Scientist: The target is the PKHD-type hydroxylase Pden_4677 from Paracoccus denitrificans: MLITIPDLLTPEEVAYMRQILEGTAWVDGRSTAGDQAGKVKRNLQVPVDSPEARELGNIVLRALGRSPVYSSAALPAHILPPMFNRYDEGMTFGAHVDGSIRVVPGTGQRIRTDVSTTVFLTPPEDYDGGELVMHDTYGQHSVKLPAGHAVVYPATSLHSVTPVTRGSRWASFFWAQSMVRDDWRRHMLYDLDMSIMRIRSMLPDDDPAVTGITAHYHNMIRHWAET

The starting design is a 74-residue minibinder: LSEAERMFEDYERRLKELLEAGSPDSDVVELFWRTSEALFNSDDPKGEYEFKRVIERFKALFDSPEFDEYVKSQ

Modelled complex:
Amino acid sequence: MLITIPDLLTPEEVAYMRQILEGTAWVDGRSTAGDQAGKVKRNLQVPVDSPEARELGNIVLRALGRSPVYSSAALPAHILPPMFNRYDEGMTFGAHVDGSIRVVPGTGQRIRTDVSTTVFLTPPEDYDGGELVMHDTYGQHSVKLPAGHAVVYPATSLHSVTPVTRGSRWASFFWAQSMVRDDWRRHMLYDLDMSIMRIRSMLPDDDPAVTGITAHYHNMIRHWAET
Amino acid sequence: LSEAERMFEDYERRLKELLEAGSPDSDVVELFWRTSEALFNSDDPKGEYEFKRVIERFKALFDSPEFDEYVKSQ
Repeated sequence: MLITIPDLLTPEEVAYMRQILEGTAWVDGRSTAGDQAGKVKRNLQVPVDSPEARELGNIVLRALGRSPVYSSAALPAHILPPMFNRYDEGMTFGAHVDGSIRVVPGTGQRIRTDVSTTVFLTPPEDYDGGELVMHDTYGQHSVKLPAGHAVVYPATSLHSVTPVTRGSRWASFFWAQSMVRDDWRRHMLYDLDMSIMRIRSMLPDDDPAVTGITAHYHNMIRHWAET
Repeated sequence: LSEAERMFEDYERRLKELLEAGSPDSDVVELFWRTSEALFNSDDPKGEYEFKRVIERFKALFDSPEFDEYVKSQ
């Protein structure tokens, strides 16, 4: 299930980040792909150990920290350092599933990739193609969002980026280990949290129904979460 | 029918009764979370499946694209 986060980044943050990205040394994106993904990946990345990647990644992490929607959707235990890619004309990423385990730079900690996030950094009118496509057994979902918007989806998803045929698509991308590993349980908790927010707009917080459903939500988290 | 399947059928019947009676939203919410909690704690092998169905039906009652967009923009 795809969850969109409008305006995760402000226009000012997007403009600053694009300015820095214009001056960075872009390298072949296949350096961070597994064997199968690398054979279908044609894009460019900011070097993961660069000062630019660290600075811009911190902007993204701060934005995630102020997003209740991200917290509810991902239930993050660990967020891997955000990475940055670019698809120029002719570039694409064929259908693949992301690597299941990644190593945190510097600490060596192994992190299970439960949740994937893409933050769009190019206005959709400035490029053609470059759509993020989720492939499931019965169809596909295509995503191309305004700059500063994010999409959150299960890292278990088979997905692709369609060829860019005009302009350049810039994005941040990264993974999180969730406190709730199961994609379906995590989505149920998100749906319940959204429903509680709507109910709280309609009923006072001291209503026993509000107290009861809120307690139920938190007890479900306590039962399923692994920290 | 298993115990969990009967609990879902009972939820559906009681929900219909509350809606037809014009019952307060708080009664609808209380029916939901008590049913959901009972299914969540059930030992019935079908408990999680029927729990999923209760959540999906409850979400549909309060589904609002306008409110969802408002929350996401916060």

How does it sit?

Colleague: The structures and outcomes here all come from computation, and none has been checked by experiment. The binder leans mainly on its second and third helices. From helix 2, V29, F32 and W33 cover a hydrophobic patch around the target's I213, while F40 meets the target's M220, H223 and W224. From helix 3, F51, K52 and I55 gather around the target's M188, and E48 and K59 form salt bridges with the target's R185 and D191. Each candidate is compared with the best design so far, the reference.

Scientist: Would K72→Y, in the binder's helix 4, tighten or loosen the grip on the target?

Colleague: Probably loosen it, the predictions say. Lysine only grazes the target's P6. Tyrosine lies against the target's T4, P6 and V69 and hydrogen-bonds to its Y190 and T4 backbone. Meanwhile, binder E48 comes near the like-charged target D182, which may offset those gains. K72 stays.

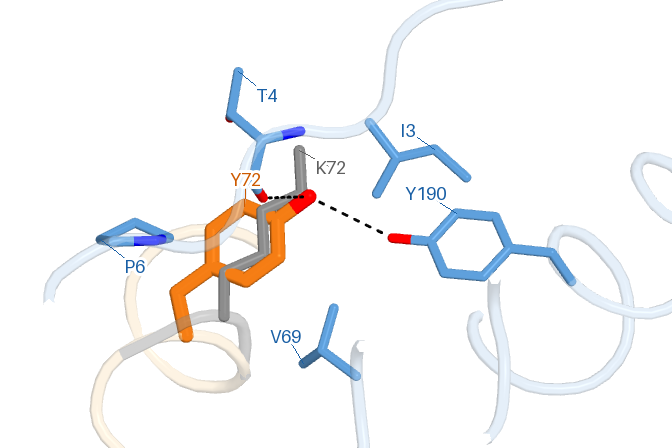
K72→Y near target T4, P6, V69 and Y190, with the old side chain gray, the new one orange and target residues blue. Here and below, any dashes link polar atoms that lie close in one sampled model; the description keeps to bonds found in a majority of the models.

Scientist: Does binding get worse or better with D25→A, in helix 2?

Colleague: Better, as modelled. Aspartate rests on the target's M202, whereas alanine has no lasting contact, and binder V71 now meets M202. Removing a charge from beside a hydrophobic side chain may be what helps, even though binder E48 and K59 lose their salt bridges. This candidate becomes the reference.

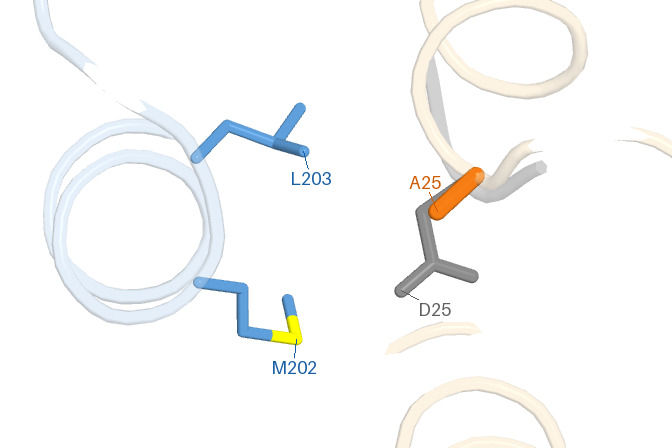
D25→A beside target M202 and L203.

Scientist: What's the effect on binding of A60→N, in helix 3?

Colleague: Neutral, by prediction. Neither side chain keeps in touch with the target, so the added amide has no evident partner there. A60 is kept.

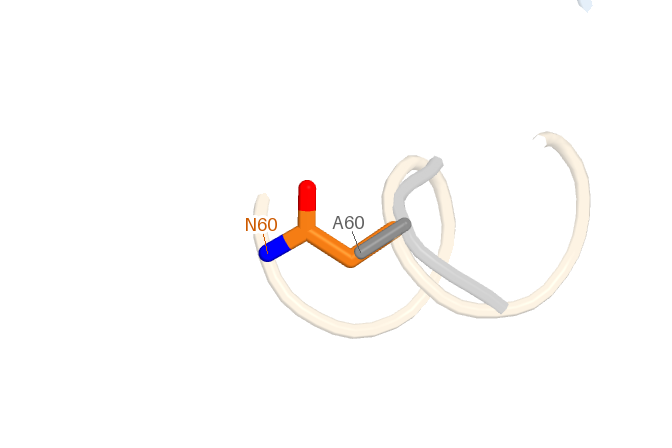
A60→N, with no target residue close enough to draw.

Scientist: Would D63→N, also in helix 3, strengthen or weaken the hold?

Colleague: Likely neither, in the model. The neutral amide gives up aspartate's salt bridge with the target's R198 and merely brushes it. Binder K59 regains its bridge to target D191, which may compensate. The reference stands.

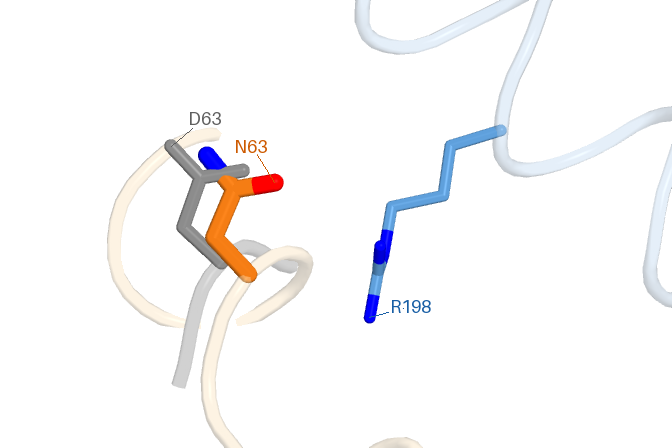
D63→N next to target R198.

Scientist: Is binding worse or better with E37→K, in helix 2?

Colleague: It is predicted to be worse, so E37 stays. Both side chains lie against the target's H216, but binder S36 stops nestling against that histidine. A positive charge may be unwelcome beside H216, though the contacts don't establish that.

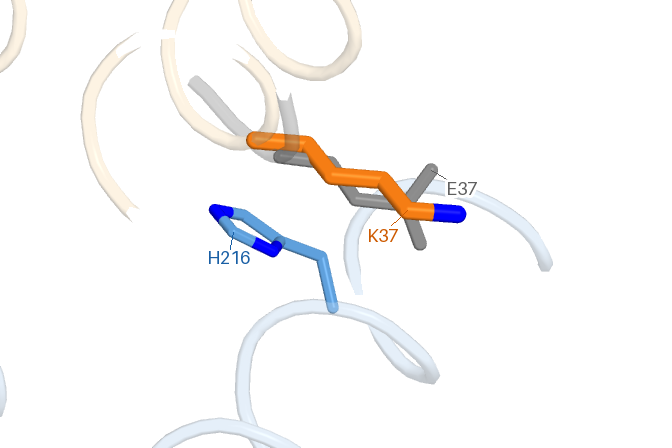
E37→K alongside target H216.

Scientist: What's the effect of F40→V, further along that helix?

Colleague: Negative for computed binding. The phenyl ring spans the target's H216, M220, H223 and W224, while valine reaches only M220. Binder E37 also loses target H216, and binder F51 loses target M220. That wider loosening may matter, as may the poor fit of a beta-branched residue in a helix. F40 remains.

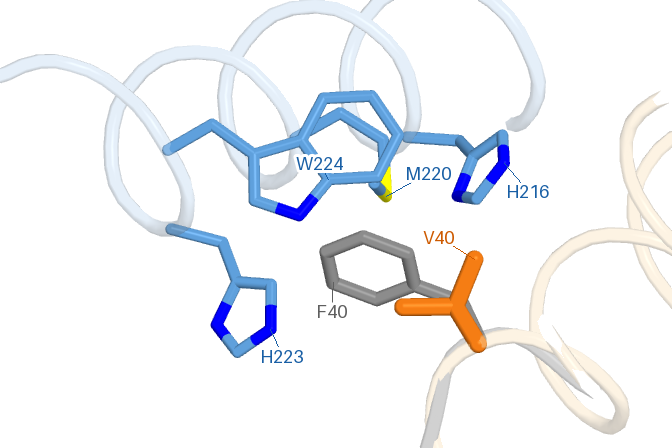
F40→V among target H216, M220, H223 and W224.

Scientist: Would E30→F, in helix 2, tighten or loosen the grip?

Colleague: Neither is expected. Both residues only skim the target's A209, so the ring finds little to cover. Binder W33 gains a hydrogen bond to the target's G212 backbone, while binder S36 loses one to target H216. The mutation is set aside.

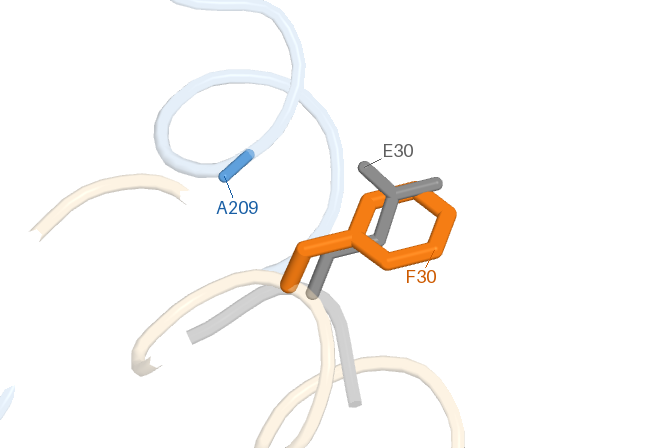
E30→F near target A209.

Scientist: Can you tell me whether binding gets worse or better with F58→A, in helix 3?

Colleague: Better, according to the predictions. Phenylalanine presses on the target's I199 and I213, whereas alanine just grazes its S195. Binder V29 shifts from target I213 to L203, and binder W33 gains target A209 and the backbone hydrogen bond to G212. Removing bulk may let the helices settle more comfortably, although E30→F produces those same gains without benefit. A58 joins A25 in the reference.

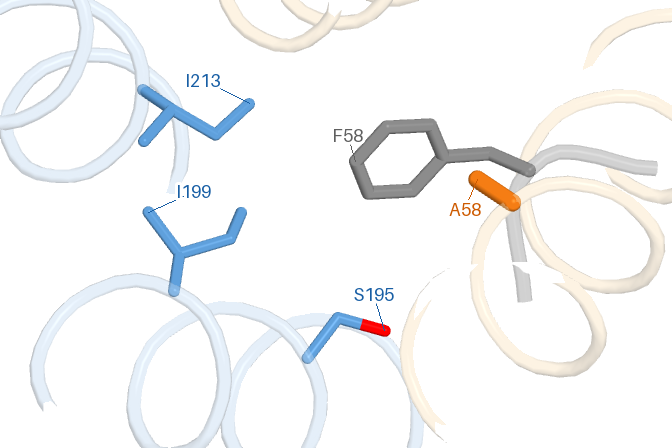
F58→A facing target S195, I199 and I213.

Scientist: On this new reference, what's the effect of D63→N?

Colleague: Neutral again, as computed. The salt bridge from position 63 to the target's R198 disappears, and so does the one from binder D68. These charge pairs seem to add little, perhaps because water competes for them. D63 stays.

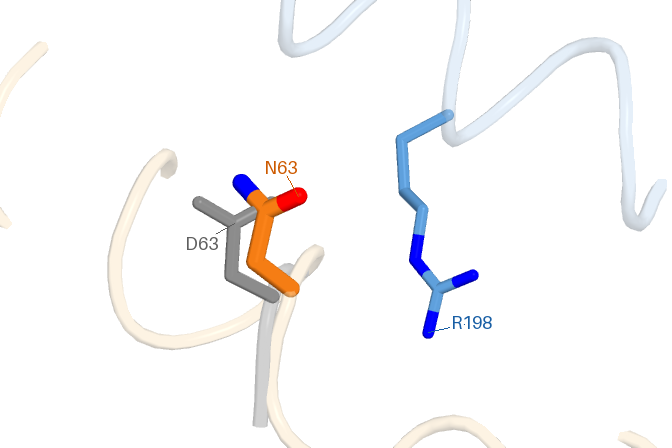
D63→N beside target R198.

Scientist: Would V29→T, in helix 2, firm up or relax the hold?

Colleague: Likely neither, by prediction. Valine touches the target's I199, L203 and A209, and threonine touches its A209 and I213. The two have nearly the same branched shape, which may explain why the hydroxyl is tolerated. V29 is retained.

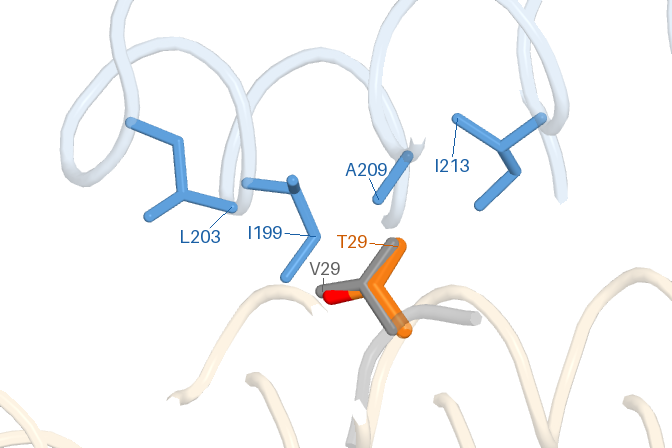
V29→T among target I199, L203, A209 and I213.

Scientist: Does binding get worse or better with F40→S?

Colleague: Most likely neither, in the model. Serine keeps only the target's M220, as valine does, so losing the ring's contacts isn't always costly. Here binder S36 picks up target H216 and binder F51 picks up target W224, possibly compensating. The reference now carries A58, so this is no clean comparison of serine with valine. F40 stays.

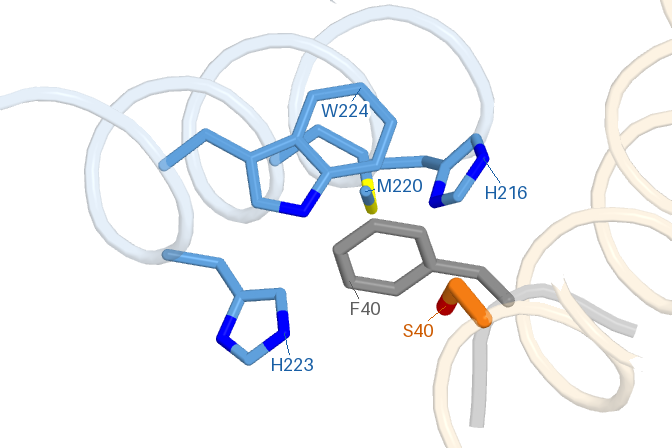
F40→S opposite target H216, M220, H223 and W224.

Scientist: What's the effect on binding of Y11→F, in helix 1?

Colleague: Neutral, the predictions suggest. The mutation removes a hydroxyl at a position where neither ring makes lasting contact with the target. The reference is unchanged.

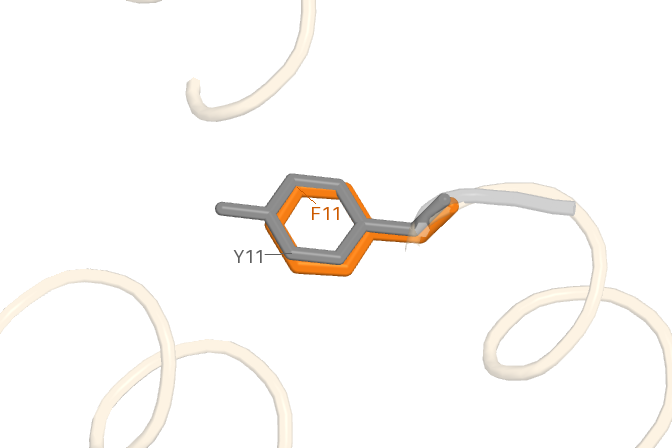
Y11→F, with no target residue within drawing range.

Scientist: Would V29→Y tighten or loosen the grip?

Colleague: Loosen it greatly, as modelled. Tyrosine meets the same target residues as valine: I199, L203 and A209. However, binder W33 loses target A209 and its hydrogen bond to G212, and binder I55 loses target L192. Since threonine is tolerated, size is the likely problem, with the large ring wedging the surfaces apart. V29 remains.

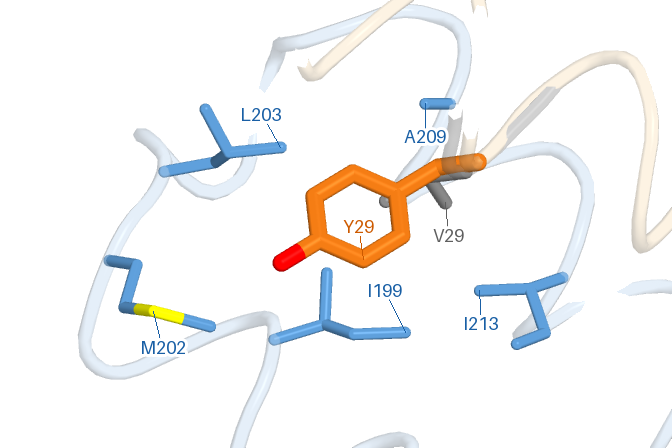
V29→Y among target I199, M202, L203, A209 and I213.

Scientist: Is binding worse or better with E37→L?

Colleague: The prediction is neither. Leucine rests on the target's H216 just as glutamate does. The negative charge therefore looks dispensable, which suggests that lysine's penalty comes from adding a positive one. The reference keeps E37.

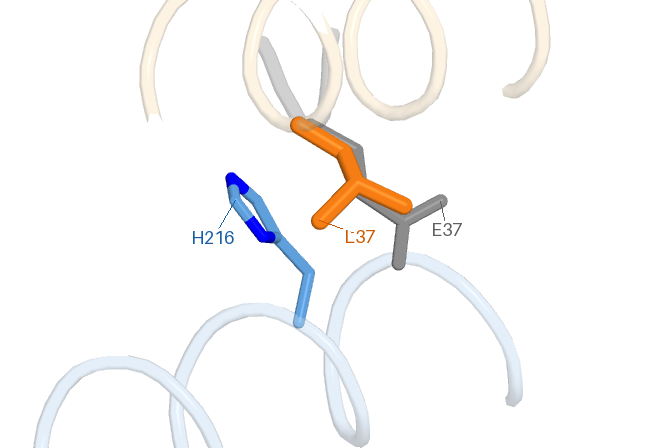
E37→L next to target H216.

Scientist: What does D63→Q do to binding?

Colleague: Little, as computed. Glutamine trades the salt bridge with the target's R198 for contact with its M194, S195 and R198, plus hydrogen bonds to S195 and the D191 backbone. Polar groups must shed water to make such bonds, so the exchange may simply break even. D63 is kept.

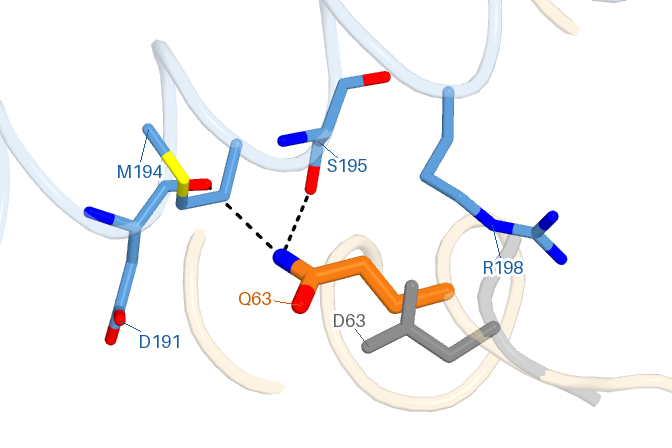
D63→Q near target D191, M194, S195 and R198.

Scientist: Would Y70→L, in helix 4, strengthen or weaken the hold?

Colleague: Neither is predicted. The aromatic ring has no stable contact with the target, and nor does the smaller leucine. Binder V29 slips off target L203 at no apparent cost. The mutation isn't carried forward.

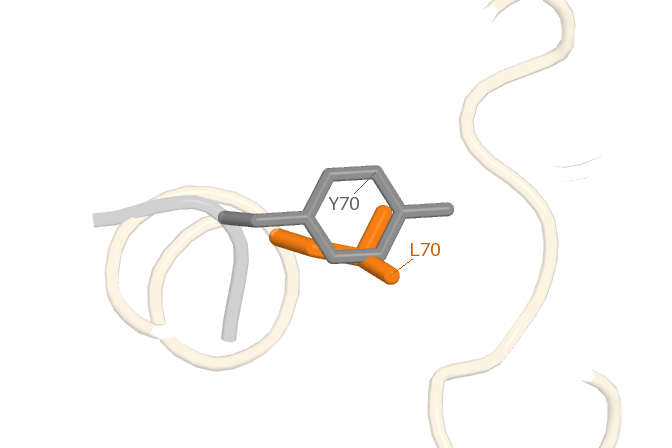
Y70→L, with no target residue near enough to show.

Scientist: Does binding get worse or better with F51→L, in helix 3?

Colleague: Better, the model indicates, and this candidate becomes the reference. Phenylalanine touches the target's M188 and M220, and leucine keeps only M188. Nearby, binder E48 now lies against target R185 and W224, and binder Y49 against target W184. A smaller side chain that is still hydrophobic plausibly lets this end of the helix sit closer.

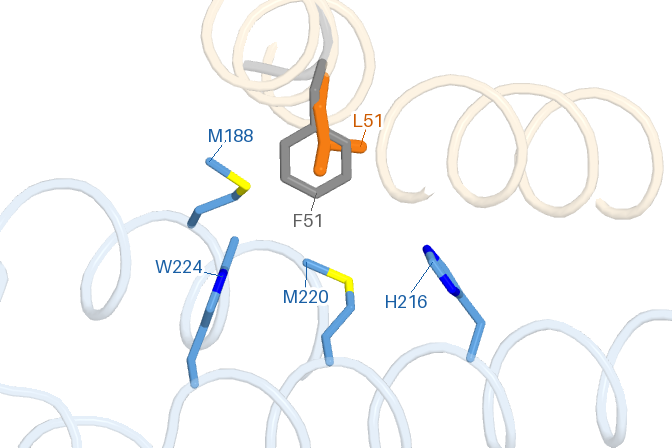
F51→L amid target M188, H216, M220 and W224.

Scientist: Which design comes out best overall?

Colleague: The one carrying D25→A, F58→A and F51→L. It is predicted to bind far better than the start, and its interface is modelled with confidence. Its sequence is: LSEAERMFEDYERRLKELLEAGSPASDVVELFWRTSEALFNSDDPKGEYELKRVIERAKALFDSPEFDEYVKSQ

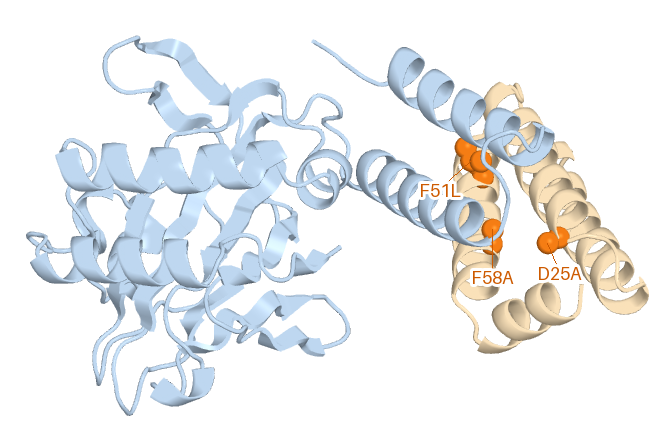
The whole final complex, with the target pale blue, the binder pale orange and the side chains that differ from the start as orange spheres.

Scientist: So what does this target want from a binder?

Colleague: The predictions favor a hydrophobic face without excess bulk. On binder helix 2, that means a compact residue at 29 against the target's I199, L203 and A209, with F32 and W33 over the target's I213 and W33 hydrogen-bonding to its G212 backbone. Binder F40 covers the target's M220, H223 and W224, although serine is tolerated there alongside A58.

On helix 3, they favor leucine over phenylalanine at 51, joining K52 and I55 around the target's M188, and alanine over phenylalanine at 58. Further along, binder F62 meets target I199, and binder F67 and V71 cover target M202, near which alanine suits binder position 25 better than aspartate. The salt bridge from binder position 63 appears optional.

They disfavor tyrosine at 29 most strongly, and also lysine at 37, valine at 40 at least while F58 is present, and probably tyrosine at 72. Extra contacts alone are a poor guide, since each mutation that improves predicted binding makes a side chain smaller and changes how other binder residues meet the target.